# Mutating a minibinder against the ribonuclease P protein component

The binder covers a strongly basic surface of the ribonuclease P protein component from Cytophagia. This surface takes in an arginine-rich helix, a neighbouring strand, and a loop and helix where nonpolar side chains sit among further arginines and lysines.

Target sequence: MKQKFGKNERLCDPRLIGKLFKRGSSDVQTFYLFPFRVLYIYDKESTQKYPQVLFSVSKKQFKKAVDRNLVRRRCREAYRLHKELLIASSAGAPPSYIAFLYLAKEITTYDVIEQAMKQTLKKMGKTPPAP

The starting design is an acidic, helical minibinder of 75 residues: QEEFMSDEELQEIFELAEDQAEDEEEDEDDFEQGAILMAMLYQIIQQQGNESMLEQLMSSPIAQRAFNYILERNQ

Backbone model:
Amino acid sequence: MKQKFGKNERLCDPRLIGKLFKRGSSDVQTFYLFPFRVLYIYDKESTQKYPQVLFSVSKKQFKKAVDRNLVRRRCREAYRLHKELLIASSAGAPPSYIAFLYLAKEITTYDVIEQAMKQTLKKMGKTPPAP
Amino acid sequence: QEEFMSDEELQEIFELAEDQAEDEEEDEDDFEQGAILMAMLYQIIQQQGNESMLEQLMSSPIAQRAFNYILERNQ
């Protein structure tokens, strides 16, 4: 049975993305786990089973679009395959909105991305919502 | 509930949308997500009356392709 990554799981709202990137916001939780910086928000109003997510790769670090697309594709595939770890790890509702920022200076292998994604999802699920 | 978005926030999201929509042929799913983001960003920029960001967005070939994609899908 194939894991899906549907249209409703893709974060496309600029206002929500703006909230995710706003420094000093008490609503945004973050941590670093090589190669990712992860930003996420819990939204009590959301009823979706899975978060809306985006994968960001720096144009400053990777000038070629083909390289950035490759990294995003690997991150997205790893997320698609392992997103149930987030659901299983969460005591309550999972985060509603997540941004995965790829911060490594080189393109890592898929295996590195996959293992990091699994650990990131487990850690995110074990971190309770802010009071 | 609709917060005013600063030039810095708009610019950051515009660059993200451009990056995701940069190459339709490489990954249609990335392109579609970026195109939807670009279209929603355009609406916000227009509603806020941000003429500088509107000019920047309208001069972007990537944004123009994203808008055409959205229009074609909607007929």

Each mutant is made from the parent, the best design up to that point, and compared with it. The structures are modelled, and every effect on binding is a computed judgement of the interface, with nothing measured.

## E3D+E12D

Both mutations shorten a glutamate by one carbon. Binder E3, in the N-terminal loop, has a salt bridge to target K22 and a backbone hydrogen bond to target R15, while E12 in helix 1 rests against target F21.

Predicted affinity is about unchanged, and the parent stays. D3 only grazes R15, D12 makes no lasting contact, and binder E2 also lets go of R15, which suggests that these contacts contribute little.

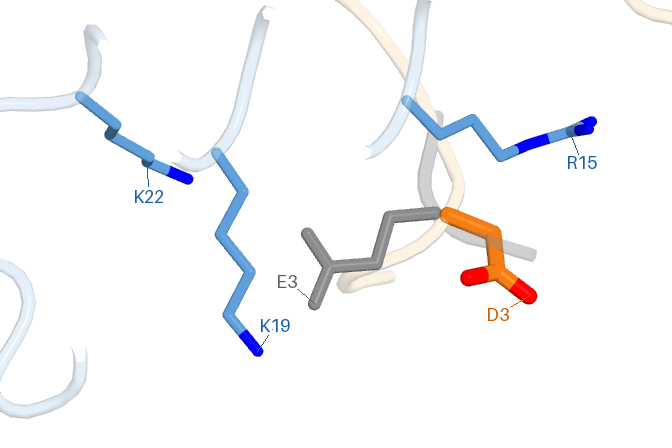
E3D, with the old side chain in gray, the new one in orange, and target R15, K19 and K22 in blue. These views use one predicted model apiece and draw its polar contacts as dashes; the text follows the consensus of the predictions, so the two can differ.

## E9Q

Binder E9, in helix 1, forms a salt bridge with target K22. Glutamine keeps its size and removes its charge.

The mutant comes out ahead in the prediction and becomes the parent. Q9 gives up the salt bridge and merely brushes target G18, so the contacts do not explain the gain.

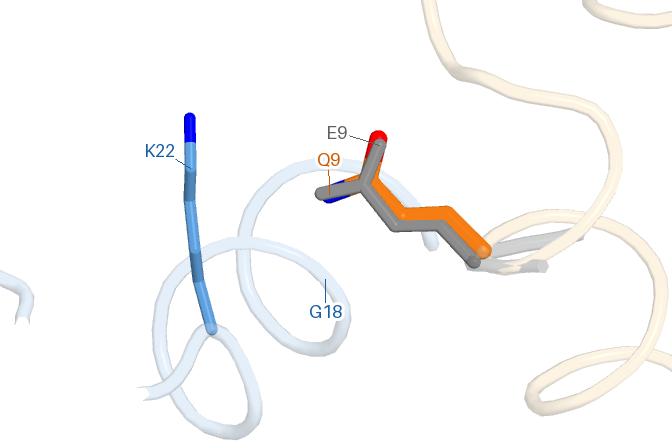
E9Q beside target G18 and K22.

## F4D

This mutation puts an acid in place of F4, an aromatic residue in the binder's N-terminal loop with no consistent partner on the target.

Computed binding holds level, and the mutation is dropped. D4 finds no partner either, so the position probably matters little to the interface.

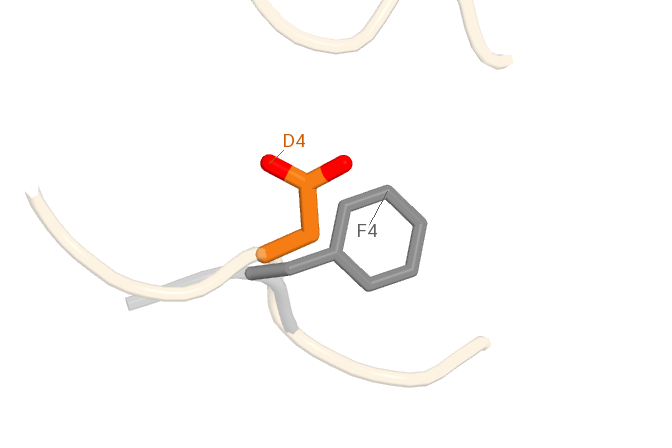
F4D, with no target residue near enough to be drawn.

## Q33E

Binder Q33, in helix 2, lies against target R10 and C12 and hydrogen-bonds to the backbone of target L11 and V53. The mutation turns its amide into a carboxylate.

The result is a large predicted loss, and Q33 stays. E33 still touches R10 and C12 and adds a salt bridge to R10, but both backbone hydrogen bonds disappear. Binder D19 also cedes its salt bridges with target R68 and R72 to binder D23. An amide can both donate and accept hydrogen bonds, whereas a carboxylate only accepts, so glutamate is probably a poor match for this patch of backbone despite the positive charge nearby.

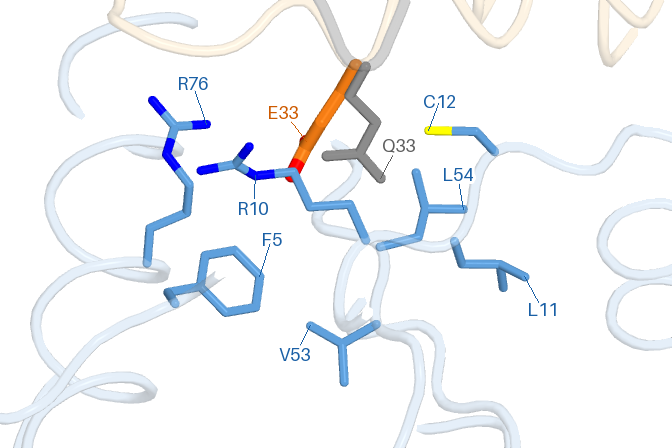
Q33E among target residues including R10, L11, C12 and V53.

## E2G+Q33V

Glycine replaces binder E2, a loop residue in light contact with target R15. Valine replaces Q33, the hydrogen-bond partner of target L11 and V53.

Predicted affinity decreases, and neither mutation is kept. G2 still skims R15. V33 sits against target R10 and C12, but its side chain cannot form hydrogen bonds. That is the likelier cause, although the two mutations are not separated here.

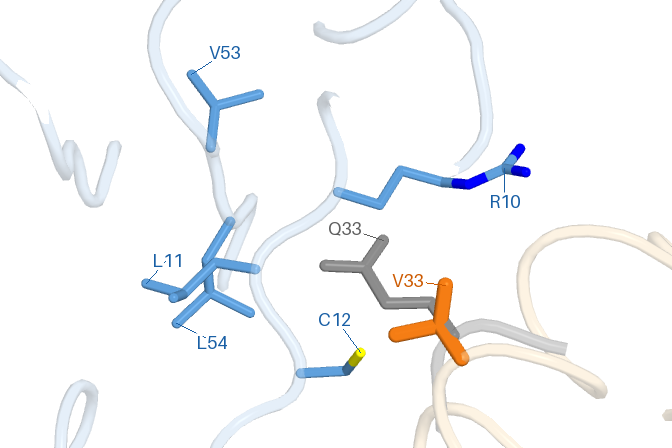
Q33V with target R10, L11, C12, V53 and L54.

## D30Y

Binder D30, in helix 2, leans on target R72 and forms salt bridges with it and with target R76. Tyrosine is much larger and uncharged.

This mutant falls behind in the prediction and is set aside. Y30 stays against R72 and hydrogen-bonds to it and to the backbone of target F55, but both salt bridges are gone. Next to these arginines, a negative charge appears to be worth more than the new hydrogen bonds.

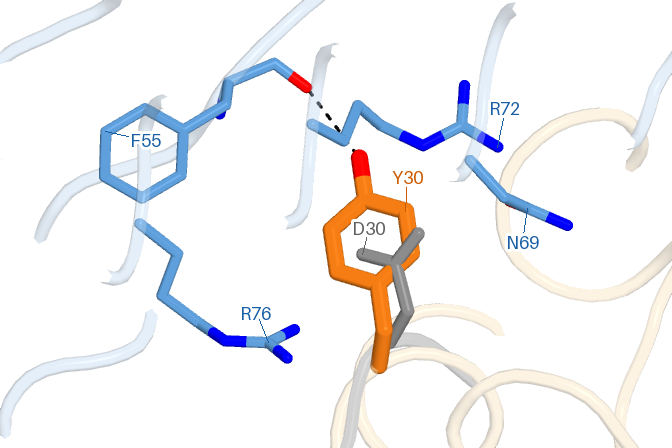
D30Y with target F55, N69, R72 and R76.

## I44W

Further along helix 2, binder I44 covers target P14 and R15. The mutation swaps its compact side chain for a broad indole ring.

Computed binding goes down, so the parent keeps I44. W44 contacts R15 but not P14, and binder I13 comes away from target I17. The ring may be too bulky to fit without disturbing the surrounding packing.

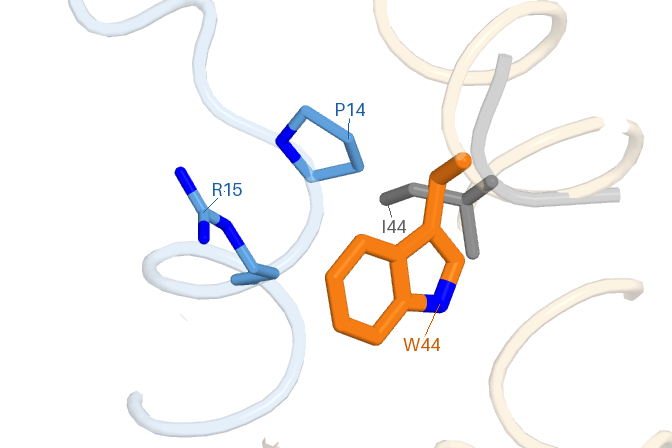
I44W next to target P14 and R15.

## L37I

Binder L37, in helix 2, makes nonpolar contact with target P14 and I17. Isoleucine has the same atoms but branches closer to the backbone.

The mutant is predicted to bind better, and L37I joins E9Q in the parent. I37 keeps I17 and trades P14 for target C12, which binder M40 now reaches too. Some contacts lapse, including those of binder L16 with I17 and binder Q33 with C12. The gain plausibly reflects a better nonpolar fit of helix 2 around C12.

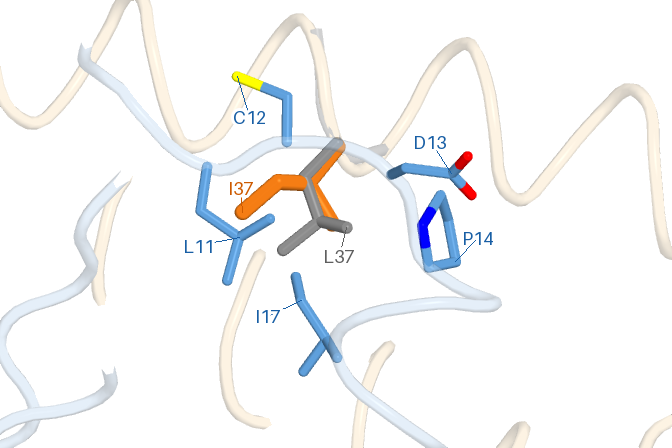
L37I facing target L11, C12, D13, P14 and I17.

## R73L

The binder's own R73, in helix 4, holds a positive charge close to target K7. Leucine removes that charge.

The prediction shows no real change, and the parent stands. L73 does not engage the target. Any repulsion was probably weak, since long, flexible side chains can avoid each other.

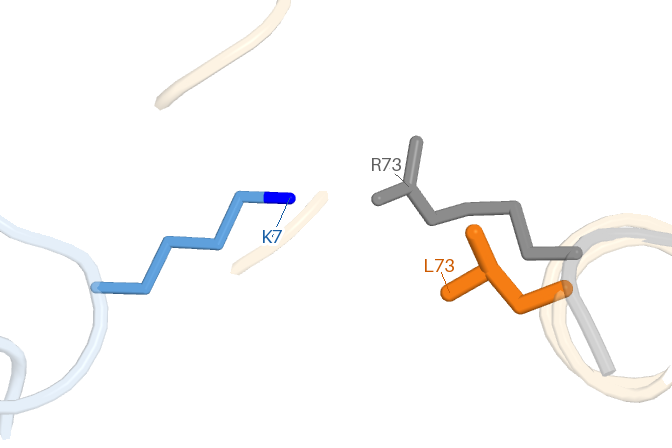
Binder mutation R73L near target K7.

## I44M

Flexible, unbranched methionine takes the place of binder I44, which rests on target P14 and R15.

This is a predicted loss and is not carried forward. M44 touches both residues, but binder E2 and M5 lose their hold on R15. The longer side chain may crowd that arginine, though the contacts at position 44 itself offer no explanation.

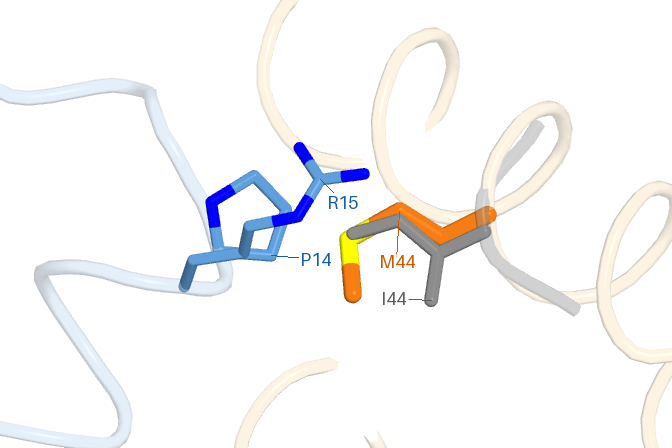
I44M with target P14 and R15.

## D30E

Binder D30, paired with target R72 and R76, is lengthened by one carbon and keeps its charge.

Predicted affinity stays about where it was, so D30 remains. E30 preserves both salt bridges. Set beside D30Y, this suggests that charge matters more here than exact reach.

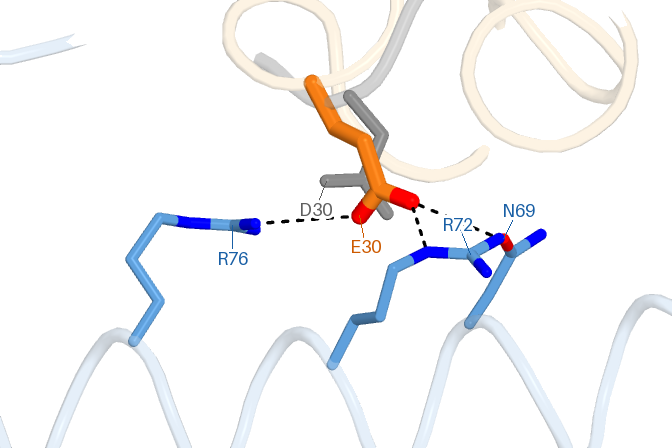
D30E with target N69, R72 and R76.

## Q47E

Binder Q47, in helix 2, makes only glancing contact with target R15. The mutation gives it a negative charge.

The mutant ties with the parent in the prediction and is not adopted. E47 does form a salt bridge with R15, but an ion pair at the rim of an interface may earn little more than it costs in lost hydration.

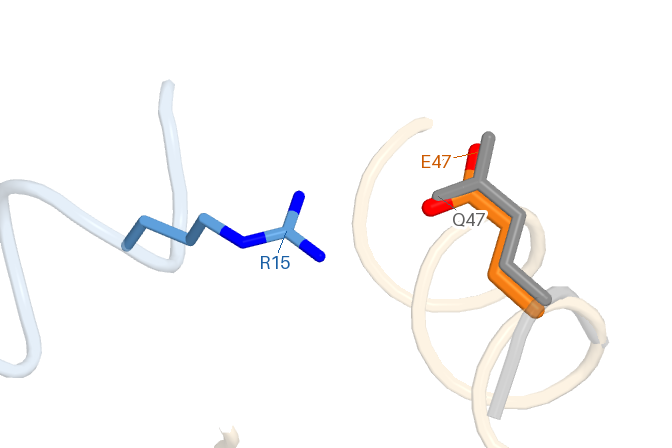
Q47E beside target R15.

## Q33S+I44E

Serine shortens binder Q33, which touches target R10 and bonds to the backbone of target L11 and V53. Glutamate replaces binder I44 over target P14 and R15.

The pair is predicted to bind worse and is discarded. S33 loses the backbone bonds and scarcely reaches target R10 and C12. E44 leaves P14 and forms a salt bridge with R15, while binder E2 loses its own. Either mutation could be responsible, though the result agrees with the other replacements of Q33.

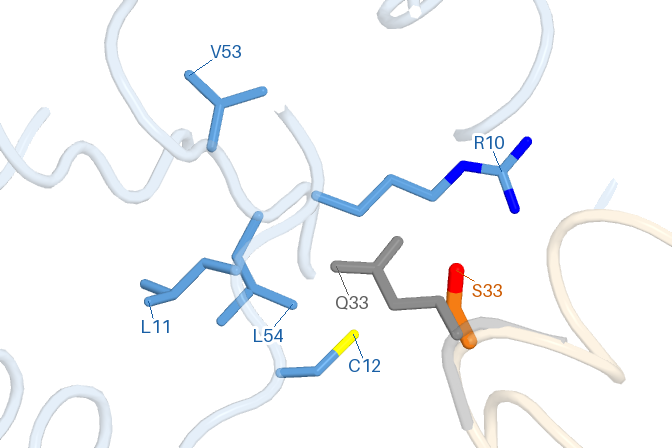
Q33S with target R10, L11, C12, V53 and L54.

## E26L+F67I

Binder E26, in the loop between helices 1 and 2, lies against target V66 and N69 and becomes leucine. Binder F67, in helix 4, has no regular contact with the target and becomes isoleucine.

Computed binding goes up, and both mutations enter the parent. L26 spans target A65, V66 and N69, while I67 stays out of the interface. Binder D30 gains a hydrogen bond to N69, Q20 settles against target R72, and E22 leaves A65. Leucine probably suits the nonpolar A65 and V66 better than an acid does, but an indirect contribution from F67I cannot be excluded.

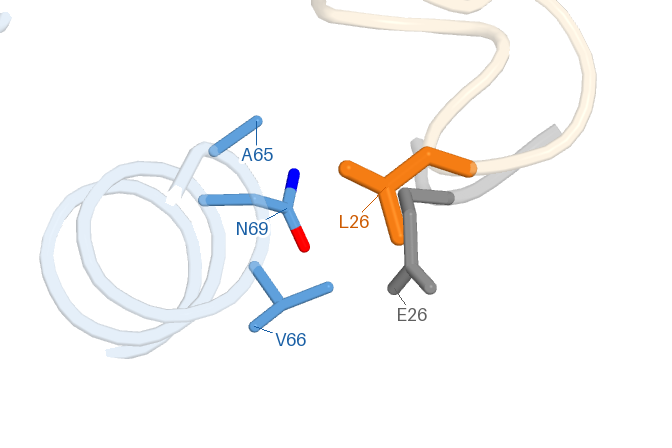
E26L with target A65, V66 and N69.

## E3Y+E32D

Tyrosine replaces binder E3, which in this parent only skirts target R15 and K22. Aspartate replaces E32 in helix 2, which lies alongside target K7 and forms a salt bridge with it.

There is no clear predicted gain or loss, and the parent is retained. Y3 rests on R15 as binder E2 leaves it, and D32 keeps the salt bridge but not the packing. These exchanges may cancel, or may each be minor.

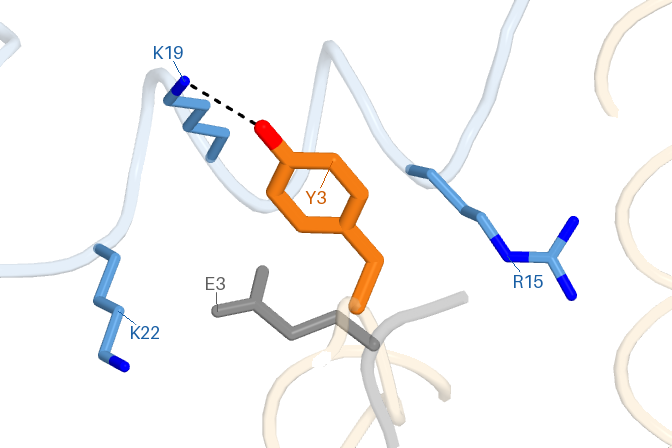
E3Y near target R15, K19 and K22.

## D29E+M40R

Both mutations fall in binder helix 2. D29 touches target R10 and pairs with its charge, while M40 lies across target C12, D13 and P14.

Computed binding hardly moves, and neither is kept. E29 holds R10 and adds a salt bridge to target R76. R40 still covers C12 and P14, presumably with its aliphatic stem, but forms no salt bridge with D13. Binder L16 also slips off target L54, so gains and losses may offset each other.

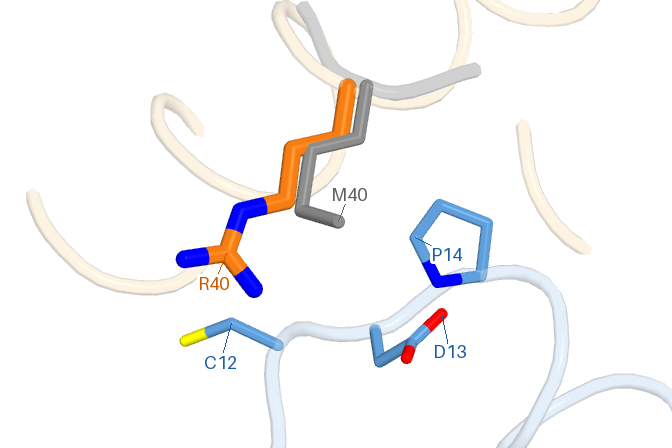
M40R with target C12, D13 and P14.

## I44V

Valine trims one carbon from binder I44, the neighbour of target P14 and R15, and keeps its beta branch.

The mutant is predicted to bind about as well as the parent, which stays in place. V44 touches only R15, and binder E2 disengages from that arginine. Losing P14 is therefore unlikely to explain the tryptophan result alone. A preference for compact, beta-branched side chains fits all the variants at this position.

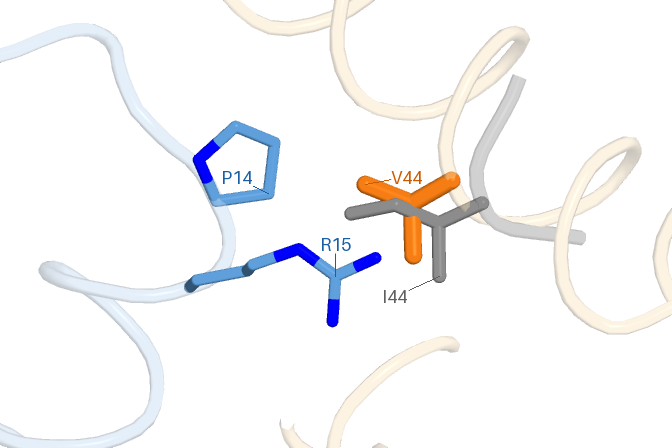
I44V beside target P14 and R15.

## E9Q+E26L+L37I+F67I

The best design overall carries these four mutations: QEEFMSDEQLQEIFELAEDQAEDEELDEDDFEQGAIIMAMLYQIIQQQGNESMLEQLMSSPIAQRAINYILERNQ

It comes out far ahead of the starting design in the prediction, and its interface is modelled with confidence.

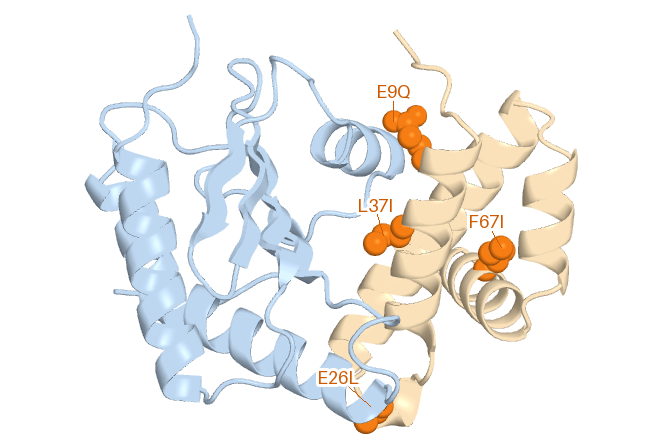
The whole final complex, with the target in pale blue, the binder in pale orange, and side chains that differ from the start as orange spheres.

## What the predictions favor on this target

The target's arginine-rich helix is met by acids. Binder D19, E22, D27 and D30 form salt bridges with target R68, R72, R73 and R76, while D29 and E32 pair with target R10 and K7 nearby. At position 30 the predictions accept either acid and disfavor tyrosine. More negative charge is not automatically better: an added salt bridge at position 47 makes no computed difference, and neutral glutamine is preferred to glutamate at position 9.

Position 33 favors glutamine, whose amide bonds to the backbone of target L11 and V53. Every mutant lacking it has lower predicted affinity, with the largest drop for the similarly shaped glutamate.

The nonpolar patches call for hydrophobic side chains of fitting shape. Binder M5, I13, L16, I36, I37, M40, L41 and I44 cover target C12, P14, I17, F21 and L54. The predictions favor isoleucine over leucine at position 37, and isoleucine or valine at 44, where tryptophan and methionine are best avoided. Leucine at 26, over target A65 and V66, is favored at least in combination with F67I. The mutations tried at binder positions 3, 4 and 73 leave predicted binding about the same.